Biochemist: The target is the putative triphosphatase YjbK from Marinococcus, possibly just one domain of it: MAKEQEIEAKNLLTEKEFSSLVTGFAIHESDFSSQQNTYFDTKSFALRSRKSALRIRERAGTFTLTLKEPAPEGLTEWNQSVSAQNAREAISGGTLPAGEVSERLRSLIGAERVENIGTLTTYRASQPFRTGEIFFDRSHYLGVTDYELEIEGPSEKDVSSWMNELSEQHHFPLRNTPNKIERLFQRNREQNEEQ

The starting nanobody, numbered sequentially along its chain, is: QVQLVESGGGLVQPRGSLRLSCAASGFTNSIYIMSWYRQAPGKEREMVSTIDLLLNVINYSDSVKGRFTISRDNAKNTVYLHMNSLKPEDTAVYYCNAWDGFSDPWGQGTQVTVSS

Predicted starting complex, target first:
């Protein structure tokens, strides 16, 4: 079970920049669909320290438990469909669903327990763009909202060039943009340190 | 372009100590995690210690807990592995790894040998 690599560029946006782009691309609110990703890790971030991630994704009423871990070339994904009931139990602090993912997880972290790090809800609209695809994301997590533009394409050179062109055309600065999961984990850490 | 340079390996007696260093350069993105791994002859590379520079979290493998300490130089992208109470089982090539959320390059490694 291996995930195909995607070549992409990402850029965080202000709300105004996002709204302008959405309008410019003739994107309507009805073009957005949502998904929720609830992430889990140990109190010591043992999975993250191994460049691994554990999540339950909800999309269109379907729930998938996923463990991502590094492999010699790229990464390995362990995917397991789970019932809504089992997903809710895990998300609310209960036991993870039994199965292949839980067995692999045990081999990585032993008897350590995982906790709910937070839920990342993303509303996404997309269109074909050149030889790739462009994505408009509004994300909500742990009391914050952010906005980002993503471009997928055939090469690093292409996606970087296309992002630069859009930055100039639509008047937004290029911004270093950590992945959504990084932003979620950082926010979780910040909230815990505020108590 | 991106480089990780390990240093500080060598020959040491059992119960001795060593300090390894790893200097990172050439990264354009922020480095999130720096790690030490090791590979003994005939074995697979295994995690020794990690330091999460974004979250300020440190992890150790069970085999080194209480004996090894990872630390960082905040002024540089440099991490250290302080190895104490060394055992013959710690003999390996020690590799530095850095992860910026996208790529995870490796250093060339530094040999640590704990003689009996």
């Amino acid at each position: 079970m291996a995930k195909e690599q995607e070549i992409e560029a990402k850029n965080l946006l202000t709300e105004k920049e996002f709204s302008s782009l959405v309008t410019g691309f003739a994107i309507h609110e009805s073009d957005f669909s949502s998904q929720q990703n609830t992430y889990f890790d140990t109190k010591s971030f043992a999975l993250r320290s191994r460049k691994s991630a554990l999540r339950i994704r909800e999309r269109a009423g379907t729930f998938t438990l996923t463990l991502k871990e590094p492999a010699p070339e790229g990464l390995t994904e362990w995917n397991q469909s789970v019932s809504a009931q089992n997903a809710r139990e895990a998300i609310s602090g209960g036991t993870l669903p039994a199965g292949e993912v839980s067995e692999r997880l045990r081999s990585l972290i032993g008897a350590e327990r995982v906790e709910n790090i937070g839920t990342l809800t993303t509303y996404r609209a997309s269109q074909p763009f050149r030889t790739g695809e462009i994505f408009f994301d509004r994300s909500h997590y742990l009391g914050v909202t952010d906005y980002e533009l993503e471009i997928e394409g055939p090469s690093e050179k292409d996606v970087s060039s296309w992002m630069n062109e859009l930055s100039e055309q639509h008047h937004f600065p290029l911004r270093n943009t950590p992945n959504k999961i990084e932003r979620l984990f950082q926010r979780n850490r910040e909230q815990n340190e505020e108590q | 372009q991106v480089q990780l340079v390990e240093s500080g390996g060598g020959l040491v007696q059992p119960r001795g100590s060593l300090r390894l260093s790893c200097a990172a350069s050439g990264f354009t993105n922020s480095i999130y995690i720096m790690s030490w791994y090791r590979q003994a002859p005939g074995k697979e590379r295994e995690m020794v210690s990690t330091i999460d520079l974004l979250l300020n979290v440190i992890n150790y493998s069970d085999s080194v807990k209480g004996r090894f300490t990872i630390s960082r130089d905040n002024a540089k992208n440099t991490v250290y592995l302080h190895m104490n109470s060394l055992k013959p089982e710690d003999t390996a090539v020690y590799y530095c790894n850095a992860w910026d959320g996208f790529s995870d390059p490796w250093g060339q490694g530094t040999q640590v040998t704990v003689s009996s």

Structural biologist: All structures and binding effects here come from computation, not measurement.

Biochemist: Which way does predicted affinity move with tyrosine in place of Asp52 and aspartate in place of Asn56, in the nanobody's CDR2?

Structural biologist: Downward. Asp52's salt bridge to target Arg48 goes, as does Asn56's backbone hydrogen bond to Arg189. The nanobody docks differently, with Tyr52 against target Val144, Arg187 and Glu190 and Asp56 finding no steady partner. The start remains the running best.

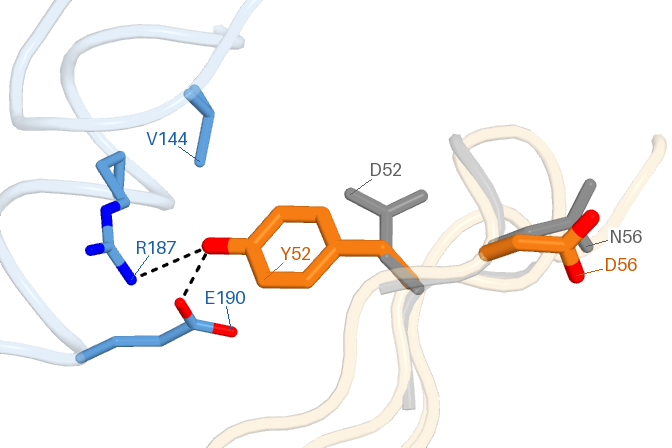
Tyr52 and Asp56 (orange), with the old side chains overlaid (gray), and target Val144, Arg187 and Glu190 (blue). Each close-up shows one of several predicted models, with close polar atoms joined by dashes; the description keeps to bonds found in a majority of the models.

Biochemist: Do lysine in place of Tyr32, in CDR1, and isoleucine in place of Leu55, in CDR2, push modelled affinity up or down?

Structural biologist: Up. Tyr32 only rested against target Glu182, whereas lysine forms a salt bridge with it. Ile55 gives up leucine's contacts with target Arg48 and Gln186 and its backbone hydrogen bond, but still covers Phe45, Phe185 and Arg189. Either substitution could be responsible, and both enter the running best.

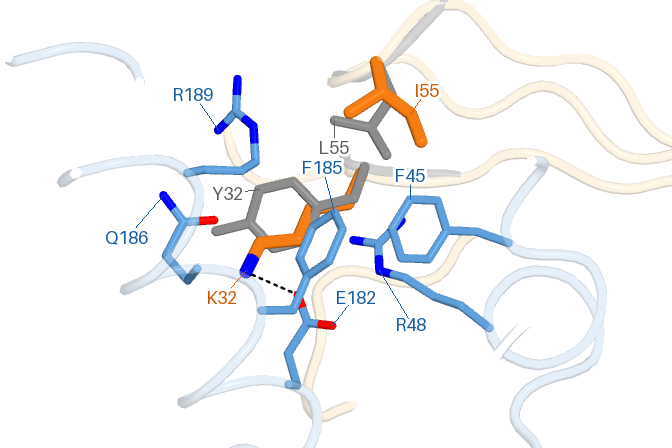
Lys32 and Ile55, old binder overlaid, with target Phe45, Glu182, Phe185 and Arg189.

Biochemist: Are asparagine in place of Leu54 and lysine in place of Asn59, both in CDR2, deleterious to predicted binding?

Structural biologist: Yes. Asn54 adds hydrogen bonds to target Arg48, Gln186 and Arg189, and Lys59 pairs with Glu112. However, Asn59's hold on the target's Ser44 backbone and Ser49 disappears, which may outweigh those gains.

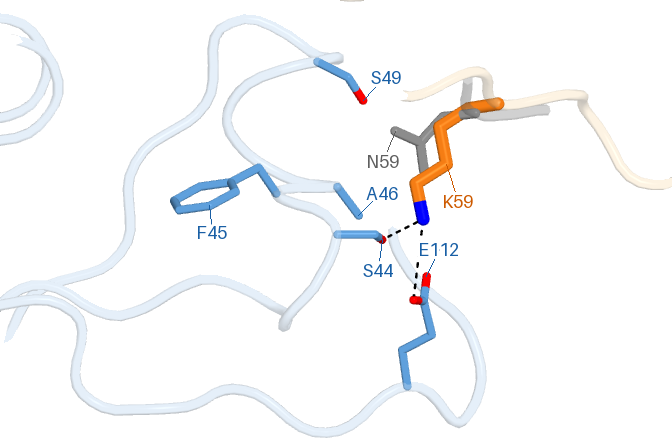
Lysine in place of Asn59, with target Ser44, Ala46, Ser49 and Glu112.

Biochemist: Where does computed affinity go with isoleucine in place of both Ser35, in CDR1, and Phe102, in CDR3?

Structural biologist: Sharply downward. Ser35 only grazed target Ser49; Ile35 presses on Lys51, while Ile102 adds Pro178 to phenylalanine's contacts with Asn176 and Thr177. The nanobody's Asp104 stops packing against that lysine, so crowding is one possibility.

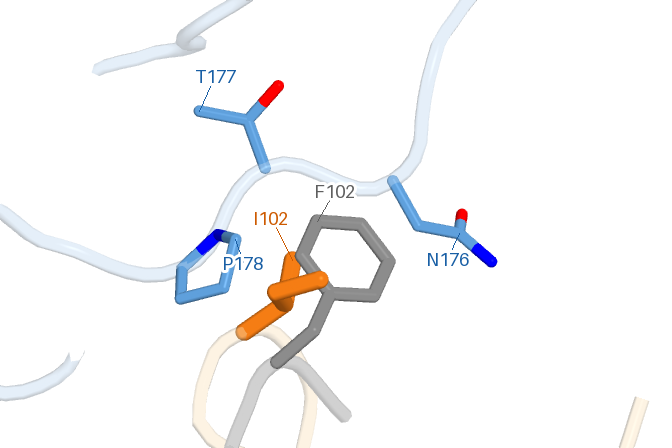
Isoleucine in place of Phe102, with target Asn176, Thr177 and Pro178.

Biochemist: What is your opinion of histidine in place of Gly101 and glutamate in place of Asp104, in CDR3?

Structural biologist: Predicted affinity falls a long way. Glu104 keeps the salt bridge to target Lys51, and His101 leans on Pro178 and Glu182, which glycine only skimmed. But the nanobody's Lys32 and Trp99 both lose Glu182, suggesting that histidine displaces them.

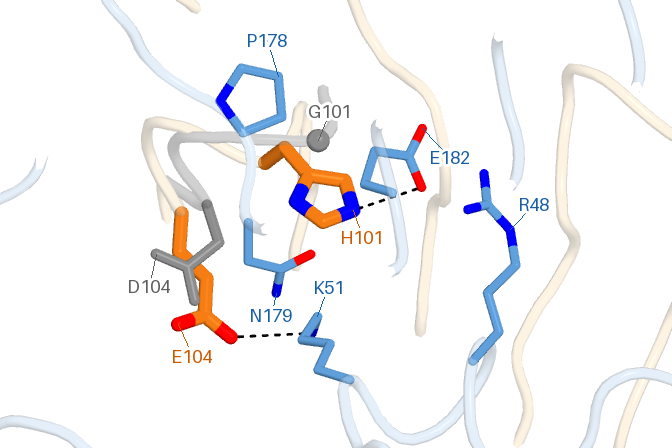
His101 and Glu104, with target Lys51, Pro178 and Glu182.

Biochemist: Are asparagine in place of Asp52 and tryptophan in place of Phe102 expected to harm binding?

Structural biologist: Yes, severely. Neutral asparagine cannot form the salt bridge to target Arg48, and in an altered pose it bonds to Ser160. Trp102 leaves target Asn176 and Thr177 for a patch around Lys51 and Leu75. Lost charge or added bulk could drive the move.

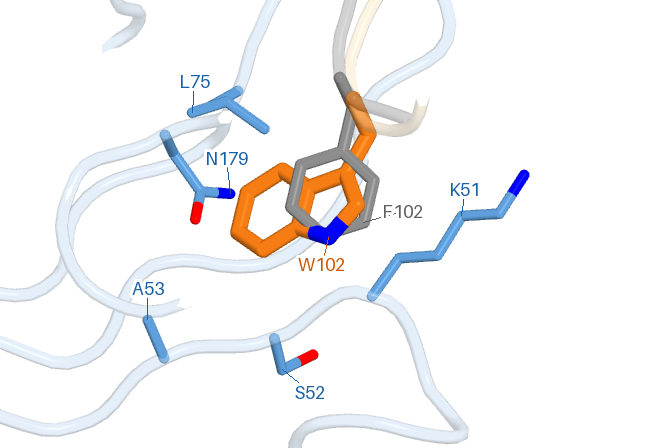
Tryptophan in place of Phe102, old binder overlaid, with target Lys51, Ala53, Leu75 and Asn179.

Biochemist: Which direction does modelled affinity take with tryptophan in place of Ser35 and methionine in place of CDR2's Thr50?

Structural biologist: Far downward, with no reliable placement on the target. Both original side chains are small and lie by target Ser49, so there is probably too little room for these larger ones.

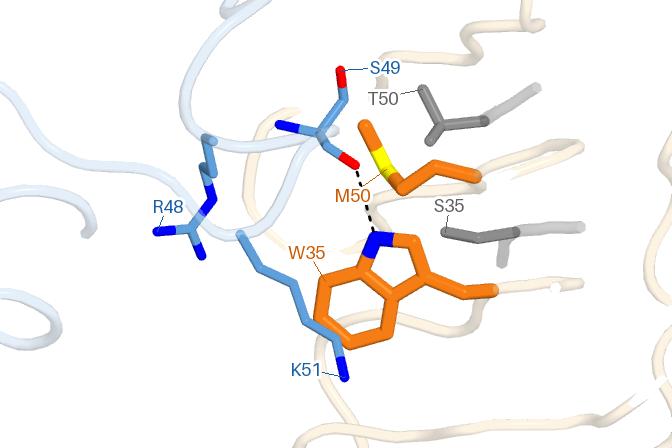
Trp35 and Met50, with target Arg48, Ser49 and Lys51.

Biochemist: Do valine in place of CDR1's Ile33 and phenylalanine in place of Leu54 raise or lower predicted affinity?

Structural biologist: They lower it greatly. Phe54 adds target Phe185 to leucine's contact with Arg189, but the shorter Val33 scarcely reaches Arg48, where isoleucine packed. That lost cover may matter, though the ring could also fit poorly.

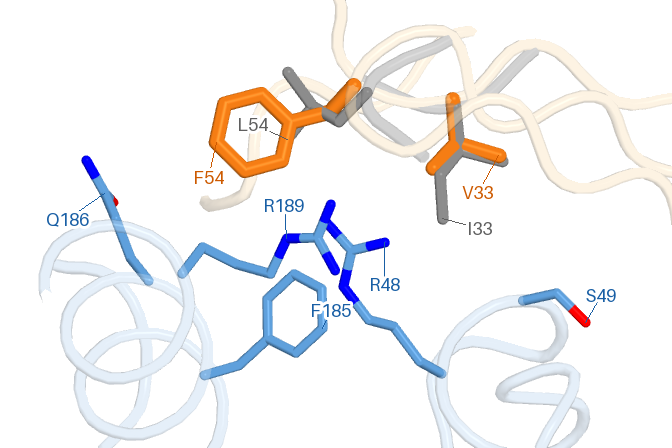
Val33 and Phe54, with target Arg48, Phe185 and Arg189.

Biochemist: Are aspartate in place of Lys32 and lysine in place of CDR3's Trp99 deleterious in the model?

Structural biologist: Yes, strongly, and no convincing complex emerges. Aspartate would face target Glu182 with a like charge. Lysine removes a ring lying against target Arg48, Lys51 and Glu182, and brings positive charge near the first two.

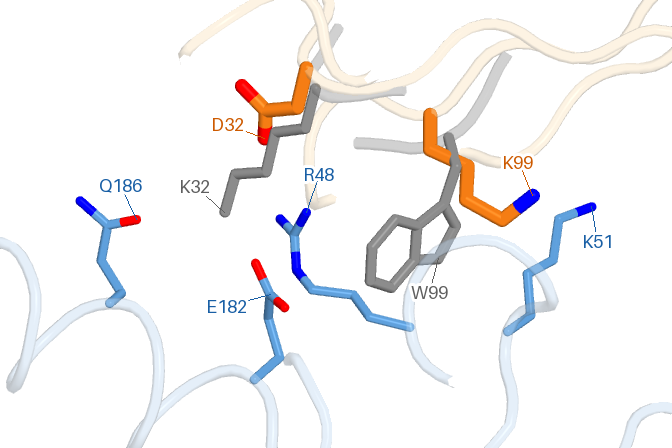
Asp32 and Lys99, laid onto the earlier pose, with target Arg48, Lys51 and Glu182.

Biochemist: How does predicted affinity move with arginine in place of Trp99 and glutamate in place of Asp104?

Structural biologist: Steeply downward. Both positions abandon target Lys51 as the nanobody settles differently. Arg99 bonds to target Ser44 but sits near the like-charged Arg50, which Glu104 now pairs with. Arginine seems a poor substitute for the ring on this basic surface.

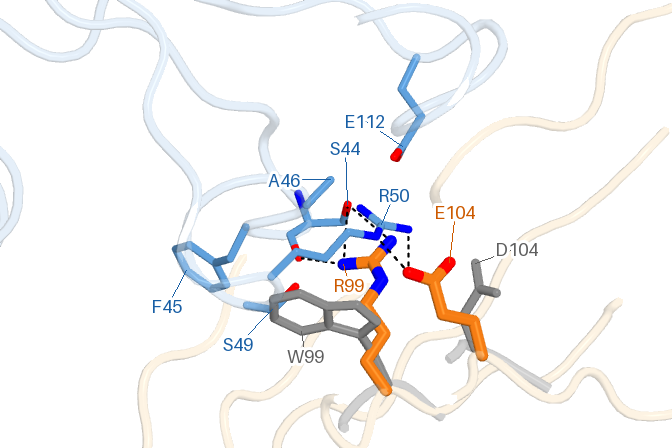
Arg99 and Glu104, old binder overlaid, with target Ser44 and Arg50.

Biochemist: Would valine in place of both Asp52 and Ile55 push computed affinity up or down?

Structural biologist: Far down, leaving no trustworthy pose. Valine cannot pair with target Arg48, and at position 55 it offers less surface to Phe45, Phe185 and Arg189. Every variant lacking Asp52 loses the original pose, although each carries a second substitution.

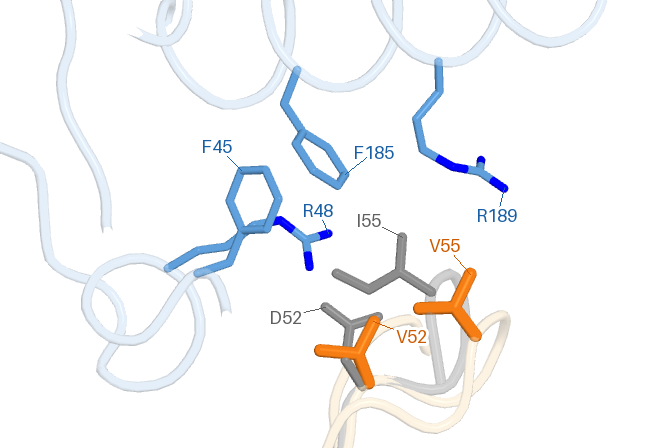
Val52 and Val55, laid onto the earlier pose, with target Phe45, Arg48, Phe185 and Arg189.

Biochemist: Are asparagine in place of Ser35 and glutamine in place of Phe102 predicted to be deleterious?

Structural biologist: Yes, very; the docking becomes uncertain. Glutamine removes the ring from target Asn176 and Thr177, and asparagine adds bulk near Ser49. Without new contacts to inspect, the cause stays open.

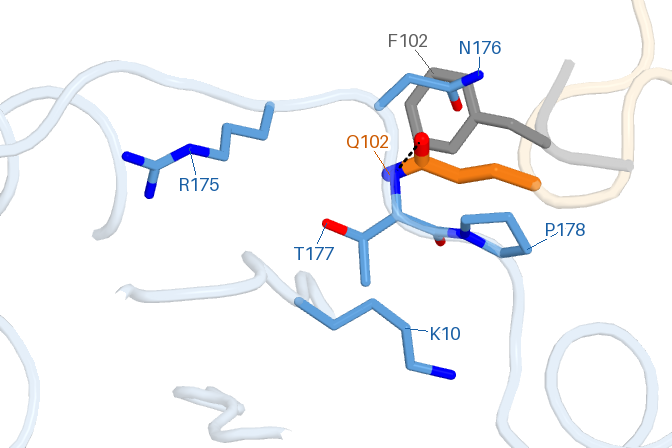
Glutamine in place of Phe102, with target Asn176, Thr177 and Pro178.

Biochemist: Which way does expected affinity go with proline in place of Gly101 and leucine in place of Phe102?

Structural biologist: Downward. Pro101 settles against target Pro178 and Glu182, while Leu102 keeps Asn176 and trades Thr177 for Pro178. As with histidine at 101, the nanobody's Lys32 loses its salt bridge, hinting that this position is best left without a side chain.

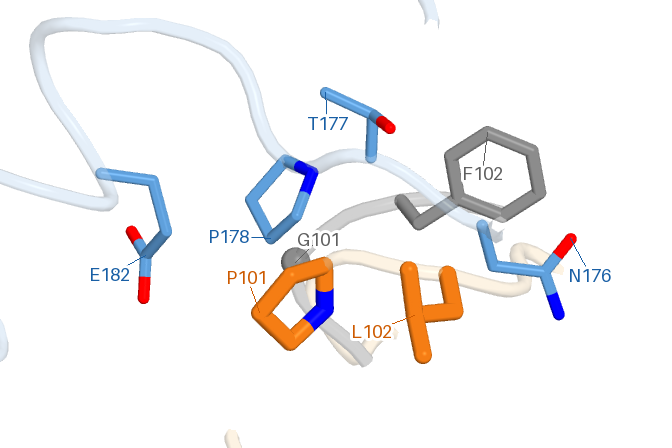
Pro101 and Leu102, with target Asn176, Thr177, Pro178 and Glu182.

Biochemist: What is your view of leucine in place of Ile33 and glycine in place of Leu54?

Structural biologist: Predicted affinity goes up. Leu33 still packs against target Arg48, and Gly54 exchanges leucine's packing on Arg189 for a backbone hydrogen bond. The nanobody's Thr50 also gains a bond to the target's Ser49 backbone, though Trp99 leaves Arg48. Glycine's flexibility may let CDR2 settle, but neither substitution is tested alone. This becomes the running best.

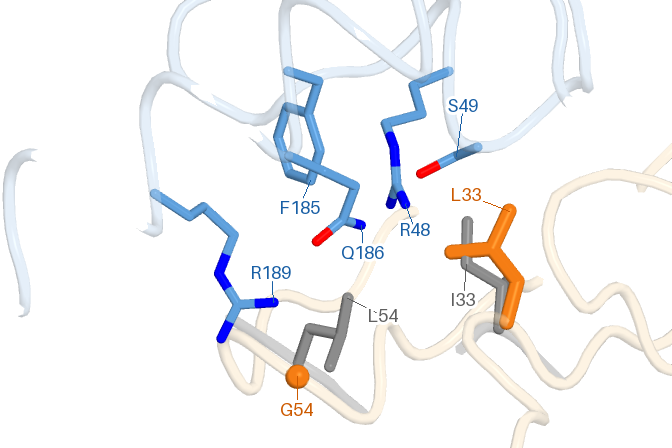
Leu33 and Gly54, with target Arg48, Ser49 and Arg189.

Biochemist: Are isoleucine in place of Leu33 and leucine in place of Ile55, both starting residues, deleterious to modelled binding?

Structural biologist: Yes, greatly. Each touches the same target residues as before: Arg48 for position 33, and Phe45, Phe185 and Arg189 for 55. Yet the nanobody's Thr50 and Gly54 lose their hydrogen bonds, so side-chain branching apparently affects how neighbours sit.

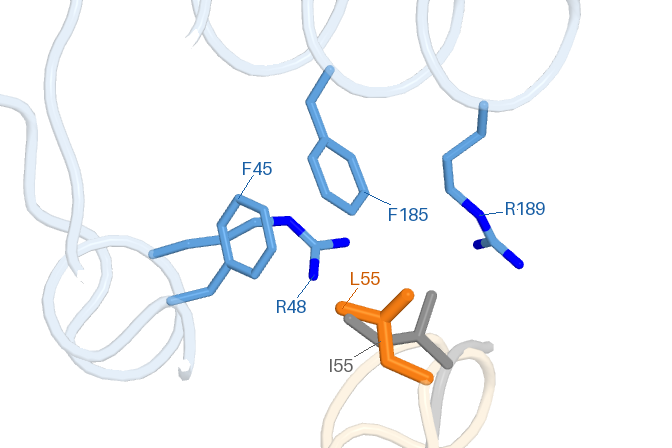
Leucine in place of Ile55, with target Phe45, Phe185 and Arg189.

Biochemist: Where does predicted affinity head with phenylalanine in place of Trp99 and lysine in place of Asp104?

Structural biologist: Far downward, without a dependable pose. Lysine would turn the salt bridge with target Lys51 into repulsion, and phenylalanine offers a smaller ring to Lys51 and Glu182.

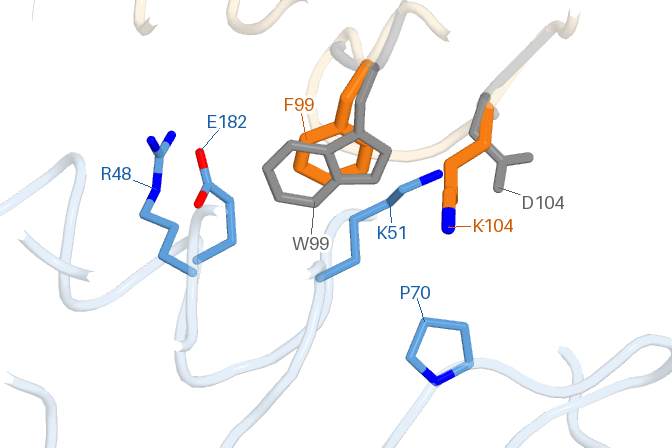
Phe99 and Lys104, laid onto the earlier pose, with target Lys51 and Glu182.

Biochemist: Does phenylalanine in place of both Leu33 and Trp99 push computed affinity up or down?

Structural biologist: Far down, again with no credible docking. Charges are unchanged, which points to shape: Phe33 may crowd target Arg48, or Phe99 may fall short of tryptophan's reach across Lys51 and Glu182.

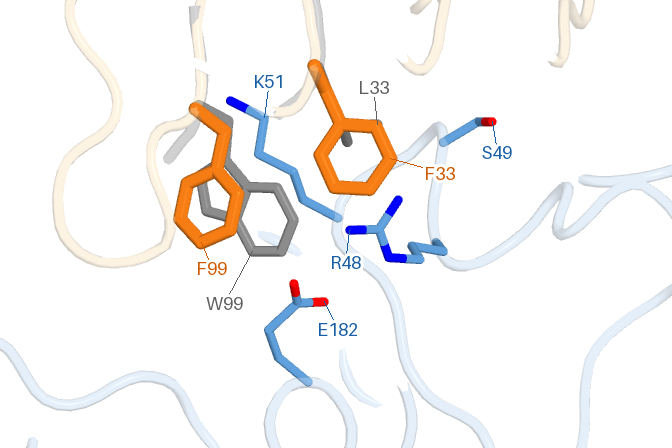
Phe33 and Phe99, laid onto the earlier pose, with target Arg48, Lys51 and Glu182.

Biochemist: Which design comes out best overall?

Structural biologist: The one carrying Lys32, Leu33, Gly54 and Ile55. Its interface is confidently modelled, and its predicted binding is far better than the start's: QVQLVESGGGLVQPRGSLRLSCAASGFTNSIKLMSWYRQAPGKEREMVSTIDLGINVINYSDSVKGRFTISRDNAKNTVYLHMNSLKPEDTAVYYCNAWDGFSDPWGQGTQVTVSS

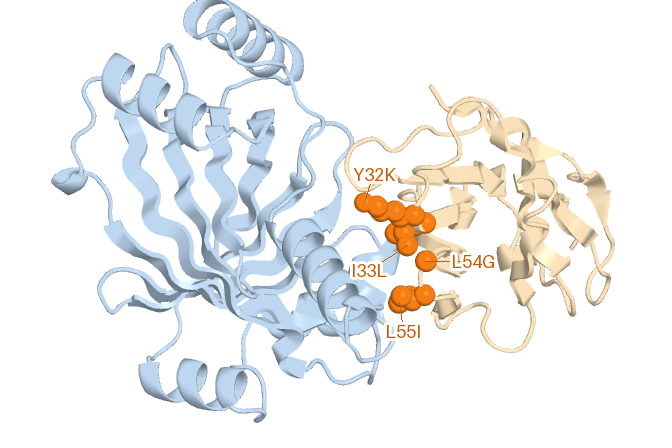
The final complex, target pale blue and binder pale orange, with side chains differing from the start as orange spheres.

Biochemist: What does this target want from a binder?

Structural biologist: The predictions favor acidic partners for its basic residues: nanobody Asp52 for target Arg48, and Asp104, with a hydrogen bond from Asn97, for Lys51. They favor aliphatic packing by Leu33 on target Arg48 and Ile55 on Phe45, Phe185 and Arg189, plus aromatic cover by Trp99 on target Lys51 and Glu182 and Phe102 on Asn176 and Thr177.

Nanobody Thr50, Gly54 and Asn59 supply hydrogen bonds to target Ser49, Arg189 and Ser44, respectively. Lysine suits position 32, although in the final model it packs against target Gln186 instead of bridging to Glu182.

Because the substitutions come in pairs, individual preferences remain inferences. Still, the predictions argue against enlarging the nanobody's Ser35, Thr50 or Gly101, replacing either CDR3 ring, removing Asp52's charge, or bringing positive charge near target Arg48 and Lys51. Extra contacts are no guarantee of a gain, especially when established ones give way.